# Side-chain choices in a minibinder for a thioesterase-like protein

The target is a fluoroacetyl-CoA-specific thioesterase-like domain-containing protein from Acidobacteriota.

Target sequence: MQQIPPGTSGEHRILVTPEVAFDFLGSEDARVLSTPHLIGLLEMTARNTIQPLLDAGEGSVGTEVHVRHLGAVPMGLSVVFRAVVTGVEGRRVRFAVEAFDETGKVAEGSHERFVISIDRFRGRLAAKRES

Starting binder sequence: GKVIVARAKIKTRDDLNRKMVELGVDPSAPVTMSIKNVAKEDTDDSFFSASEALITITAPDGRIIKILAEGAEPSEGGSFLNPN

Modelled complex:
């Protein structure tokens, strides 16, 4: 049980490194942040935004994401990820998400997370694997 | 039309990068991507269960690619796709 006010926000900044860059064209100049990694970083930003407002023993899992990846971010540039809570219904938390590099917005979209009891979640997964 | 449908085992972000390349989509190009769990959810038990995710990609050239991602389980860290 927690209250997460709409407007609750958080940020995360990263440098685009080889671990998250992709070289589809096979050249150093073509190494850019991939969409799957961009989405993962947006999810982490949203998770970290609400985690301090959850009760002890609670976490969250992503249930839905929809992202427009608007611009390539080359290796060596920094990206700021932003998440803002837009609504809460029961254990579902909805976010607006954005990413910016030094030139402007490079991604925008929406995300939904479901607040879980970590112990119940672990118990459910263990039982599922033993069935 | 221009809809490509695939089923794949995708657990990590790099798995998705590789599948996109296989399907002719640059994973770093501007795309629209949605990922949504396919399994029924139980909101009253403080847990979430999913066995599959639907990944929908709209490529810059207008192709629509739908991947039914098997093996995508929510993790305690809370991502659709695990880091490596």
């Amino acid at each position: 049980m927690q209250q997460i006010p709409p407007g609750t926000s958080g940020e995360h900044r990263i440098l685009v490194t080889p671990e998250v860059a992709f070289d589809f064209l096979g050249s150093e100049d073509a190494r850019v942040l991939s969409t799957p990694h961009l989405i993962g970083l947006l999810e982490m930003t949203a998770r970290n935004t609400i985690q301090p407002l959850l009760d002890a023993g609670e976490g969250s899992v992503g249930t839905e994401v929809h992202v427009r990846h608007l611009g390539a971010v080359p290796m060596g540039l920094s990206v700021v990820f932003r998440a803002v809570v837009t609504g809460v219904e029961g254990r579902r938390v909805r976010f607006a998400v954005e990413a910016f590099d030094e030139t402007g917005k490079v991604a925008e979209g929406s995300h939904e997370r479901f607040v879980i009891s970590i112990d119940r979640f672990r118990g459910r997964l263990a039982a599922k694997r033993e069935s | 039309g221009k809809v490509i449908v695939a089923r794949a085992k995708i657990k990590t972000r790099d798995d998705l990068n590789r599948k996109m390349v296989e399907l002719g989509v640059d994973p770093s190009a501007p795309v629209t991507m949605s990922i949504k769990n396919v399994a029924k959810e139980d909101t009253d038990d403080s847990f979430f269960s999913a066995s599959e995710a639907l990944i929908t990609i709209t490529a810059p050239d207008g192709r629509i690619i739908k991947i039914l991602a098997e093996g995508a389980e929510p993790s305690e860290g809370g991502s659709f796709l695990n880091p490596n």

Every structure and outcome here comes from prediction, and none from measurement.

## Round 1: D26N and F80L

Binder D26 rests on target F24, while binder F80 lies across target E43 and G62 through V65. What happens if one loses its charge and the other its ring?

The pair scores above the start and becomes the incumbent. N26 and L80 keep the same partners, and binder S28 and N84 gain hydrogen bonds to target V32 and H37. A neutral amide may suit the nonpolar F24, but neither mutation is tested alone.

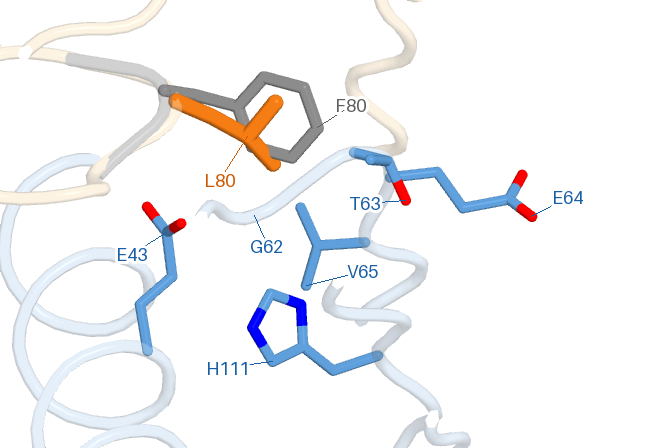
F80L beside target E43 and G62 through V65, with the old side chain gray, the new one orange and target residues blue. Here and below, any dashes link polar atoms that lie close in one sampled model; the text follows the consensus of the predictions, so the two can differ.

## Round 2: N37S

In the binder's second strand, N37 pairs backbone to backbone with target T63. Does a shorter side chain matter?

The modelled interface holds level, and the incumbent stays. S37 touches T63 and keeps the pairing, presumably because that bond needs only main-chain atoms.

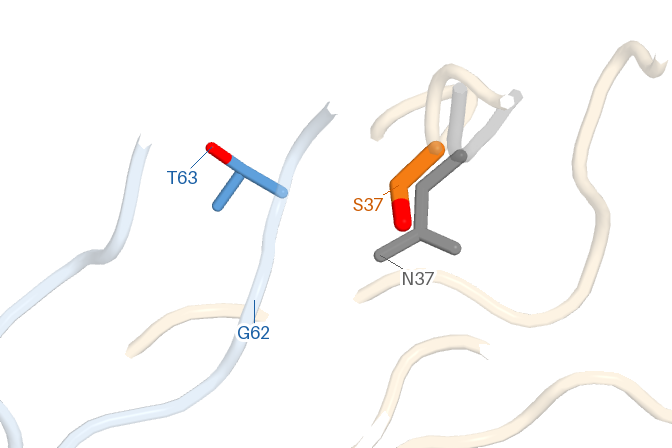
N37S beside target G62 and T63.

## Round 3: P27Q and D44S

Binder P27 sits against target F22 and F24 and hydrogen-bonds to T35; binder D44 touches target F114. How do glutamine and serine compare?

They score about the same and are not kept. Q27 leaves F22 but still meets F24 and bonds to T35, which may compensate. S44 has no lasting partner.

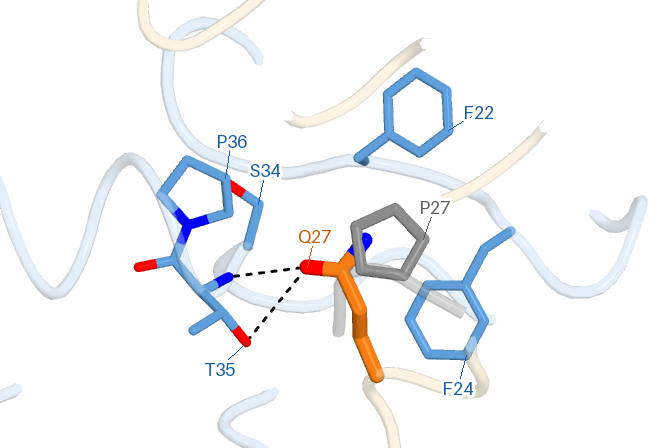
P27Q near target F22, F24 and T35.

## Round 4: V25F and P30V

In the loop before the binder's second strand, V25 grazes target F24 and P30 leans on target L70. What do phenylalanine and valine bring?

The variant scores below the incumbent and is dropped. F25 still only grazes F24, and V30 still meets L70, so these contacts explain little. Proline's restricted backbone may help shape the loop.

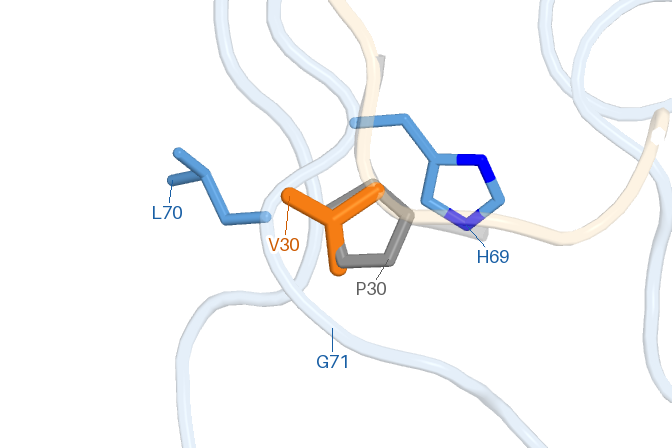
P30V beside target H69, L70 and G71.

## Round 5: R13L and F48L

Binder R13, in the first helix, touches target P36, H37 and G40. Binder F48, in the second, touches target F121 and R124. Can leucine stand in for both?

Predicted binding is essentially unchanged, so the incumbent remains. L13 gives up only G40, and L48 keeps both partners. Nonpolar contact seems to be enough at these sites.

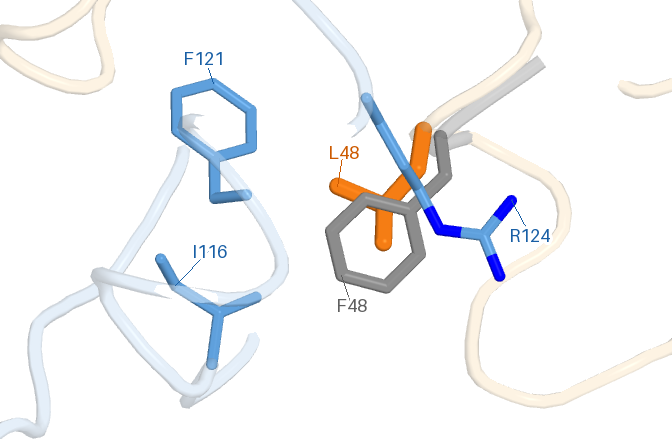
F48L near target I116, F121 and R124.

## Round 6: F47K

Binder F47, in the second helix, lies on a hydrophobic patch of target V61, F114 and I116. What does a charged lysine do there?

It scores level with the incumbent and is not adopted. K47 finds no stable contact, but binder F48 now reaches target F114, perhaps covering for the missing ring.

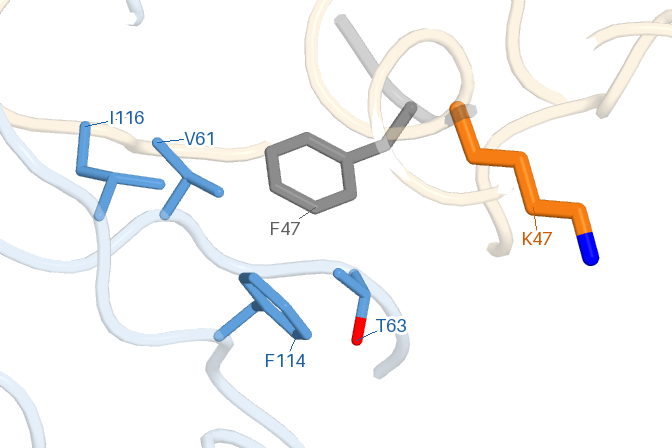
F47K near target V61, T63, F114 and I116.

## Round 7: N17I and G78T

The binder's helical N17 touches target F22 and P36 and hydrogen-bonds to S34. Its loop residue G78 bonds through the backbone to target G62 and R113. How do branched side chains fare?

The result is roughly a tie, and neither is kept. I17 retains its neighbours without the hydrogen bond, while T78 trades its bonds for contact with target M44. A new backbone bond from binder G77 to target S60 may offset the losses.

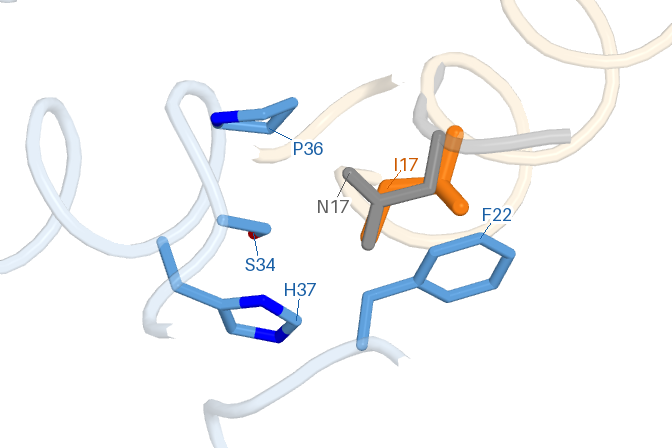
N17I among target F22, S34, P36 and H37.

## Round 8: N37R

Binder N37 still makes its backbone bond to target T63. What if its side chain becomes long and positive?

The modelled interface improves, making this the incumbent. R37 keeps the pairing, lies against target V61 and T63, and hydrogen-bonds to the backbone of target G62. Serine made no difference here, so arginine's reach is the likely advantage.

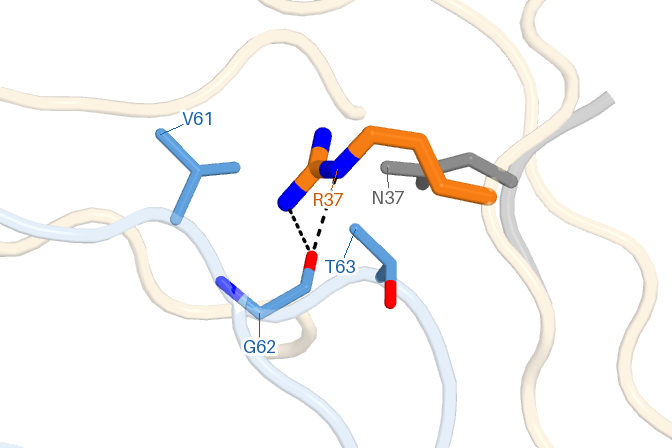
N37R beside target V61, G62 and T63.

## Round 9: L16F and E76Q

Binder L16, in the first helix, touches target P36. Binder E76, in a loop, touches target F121 and forms a salt bridge with R122. What follows from enlarging one and neutralizing the other?

This variant is expected to be a weaker binder and is set aside. F16 keeps P36, but Q76 only skims the target, and binder R13, D14 and N17 lose contacts. Either the missing bridge or a crowded helix could be responsible.

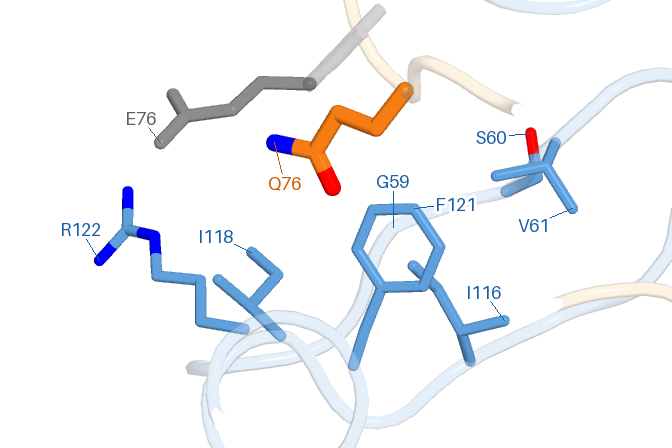
E76Q near target V61, F121 and R122.

## Round 10: D44E, F48L, G77D and L80F

Binder D44 forms salt bridges with target R91 and R120 and contacts I116 and S117; binder F48 meets target I116, R120, F121 and R124. Binder G77 hydrogen-bonds to target R47 and R113, and binder L80 covers target E43 and G62 through V65. How does changing all four play out?

The combination scores above the incumbent and replaces it. E44 keeps its partners except R91, D77 keeps the backbone bond to R113, and L48 and F80 match their predecessors. Binder E73 gains contact with target K128. The contacts give no clear cause, and no single mutation can be credited.

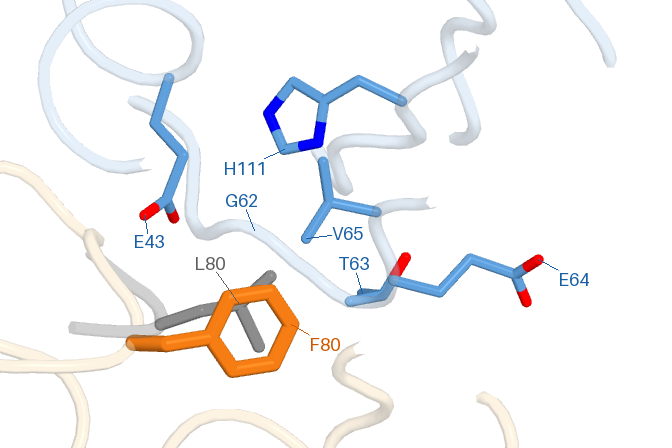
L80F beside target E43 and G62 through V65.

## Round 11: R13E, P27A, I35K and K36T

Binder R13 meets target P36, H37 and G40, and binder P27 meets target F22 and T35. Along the strand, binder I35 touches target I39 and V65, and binder K36 touches target E64. What comes of rearranging the charges and removing the proline?

The prediction hardly moves, and the incumbent stands. E13 sits near the like-charged target E43, A27 leaves F22, and T36 only brushes E64. K35 keeps its backbone bond to V65 and forms a salt bridge with E43, so gains and losses may cancel.

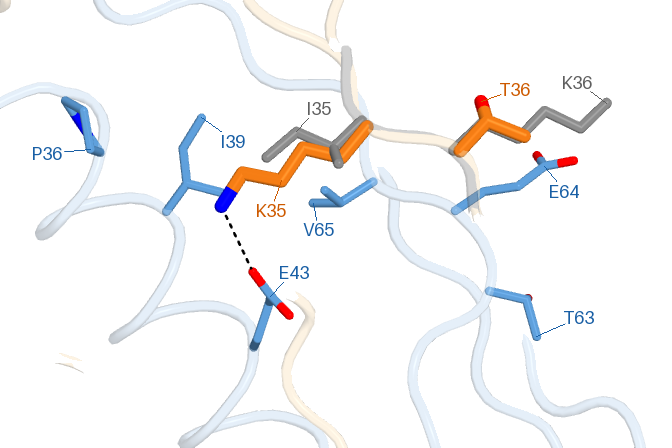
I35K and K36T near target I39, E43, E64 and V65.

## Round 12: P30I, D42I, S49W and N84P

Binder P30 rests on target L70, and binder D42 forms a salt bridge with target R92. Binder S49 just reaches target R124, as binder N84 does target E19 and H37. How does a more hydrophobic set perform?

The modelled interface deteriorates sharply, and the set is discarded. I30 keeps L70, W49 meets target F121, and P84 meets H37. However, I42 cannot bridge to R92, and binder E44 loses target I116, S117 and R120. The lost polar contacts probably outweigh the added packing.

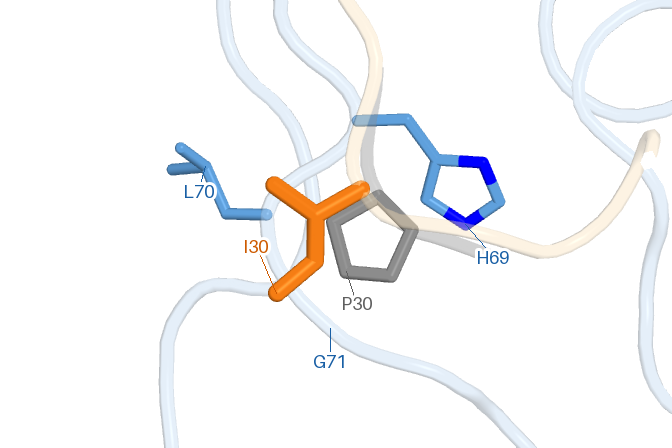
P30I beside target H69, L70 and G71.

## Round 13: M33A, E44R, L48D and P74A

Binder M33 lies on target T35 and I39, and binder E44 bridges to target R120. Binder L48 sits among target I116, R120, F121 and R124, with binder P74 also on F121. What do two alanines and two new charges do?

The variant scores far below the incumbent and is dropped. A33 retains only its backbone bond to target V67, R44 shifts to target G90 and R91, and D48 is left with glancing contacts; A74 still meets F121. Lost hydrophobic packing and a positive charge among target arginines are both plausible causes.

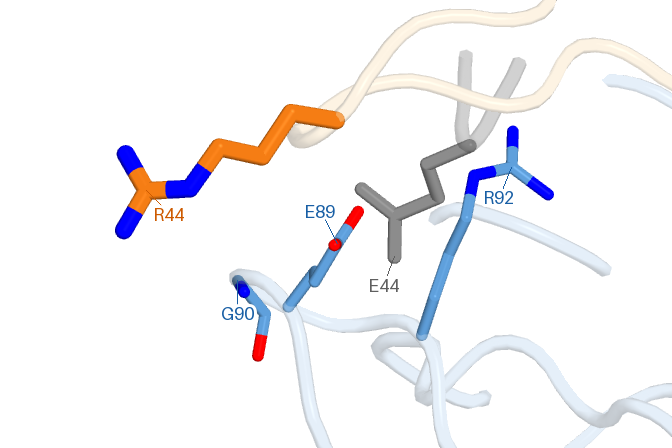
E44R near target E89, G90 and R92, with the old binder overlaid on the new pose.

## Round 14: N26S, A29L, E44D and E73H

Binder N26 touches target F24, and binder A29 skims target T35 and H69. Binder E44 and E73 bridge to target R120 and K128, respectively. Which way do these replacements move the prediction?

They are expected to give a weaker binder and are not retained. S26 and L29 keep similar contacts, D44 bridges to target R91 instead, and H73 disengages, while binder P74 loses target F121. A loosened loop around H73 may contribute, though no mutation is isolated.

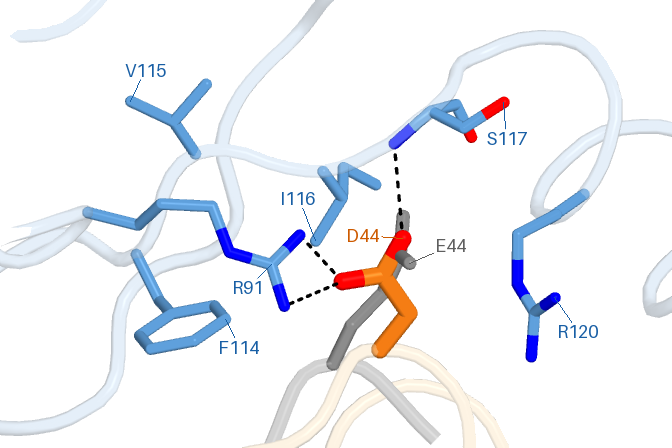
E44D near target R91, I116, S117 and R120.

## Round 15: S28E

The binder's loop residue S28 touches target V32 and hydrogen-bonds to its backbone. What changes with glutamate?

The score stays about level, and serine remains. E28 touches V32 without the bond, which suggests that the bond is dispensable or offset by shifts elsewhere.

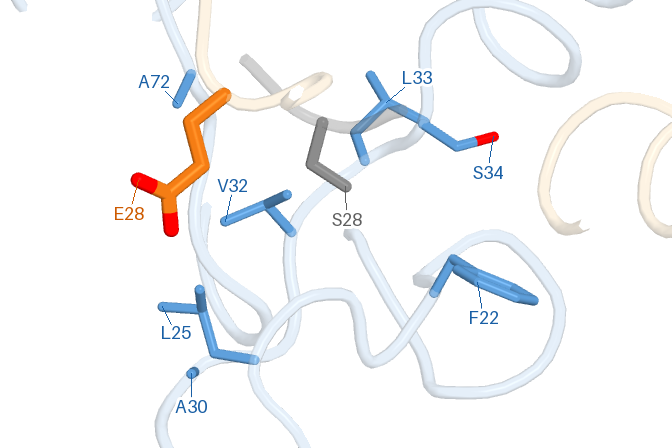
S28E near target V32, L33 and S34.

## Round 16: E73K

Binder E73 lies against target K128 and forms a salt bridge with it. Does reversing the charge matter?

The modelled interface is about as good, and the incumbent is retained. K73 still touches K128, so the bridge apparently adds little, as is common for ion pairs exposed to water.

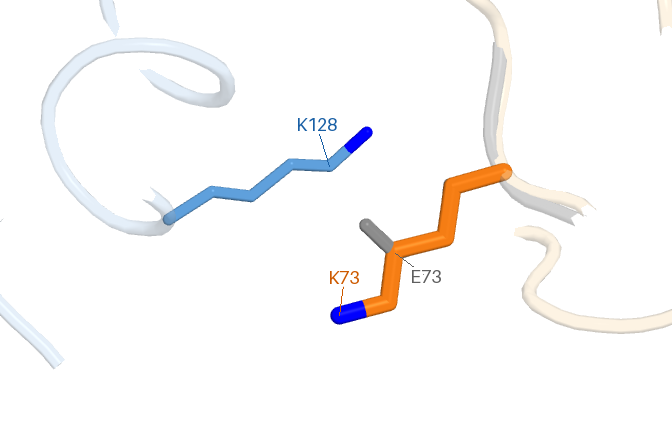
E73K beside target K128.

## What this target wants from a binder

The best design comes from round 10 and scores far above the start, with a confidently predicted interface. It carries D26N, N37R, D44E, F48L and G77D, with F80 restored.

Final binder sequence: GKVIVARAKIKTRDDLNRKMVELGVNPSAPVTMSIKRVAKEDTEDSFLSASEALITITAPDGRIIKILAEGAEPSEDGSFLNPN

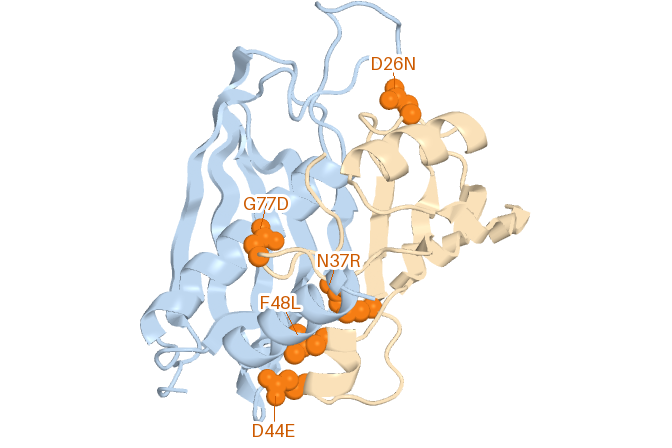
The final complex, with the target pale blue, the binder pale orange and side chains that differ from the start as orange spheres.

The predictions favor a binder strand whose V31, M33, I35 and R37 pair with the backbone of target H69, V67, V65 and T63. Arginine at 37, long enough to bond to target G62, is the only mutation that improves the model on its own.

Around that strand, they favor nonpolar side chains: binder L16, M20 and V21 over target P36, F22 and F24; binder M33 against target I39; and leucine or phenylalanine at binder positions 48 and 80. Acids at binder positions 42 and 44 suit target R92 and R120. Binder positions 28, 47 and 73 each tolerate a substantial change.

The mutations to avoid are known only from combinations, so each remains a suspect. Designs score lower when they replace binder P30 or pair L16F with E76Q. They fall furthest in sets that remove the acid at 42, or that reverse the charge at 44 while trimming M33 and putting an acid at 48.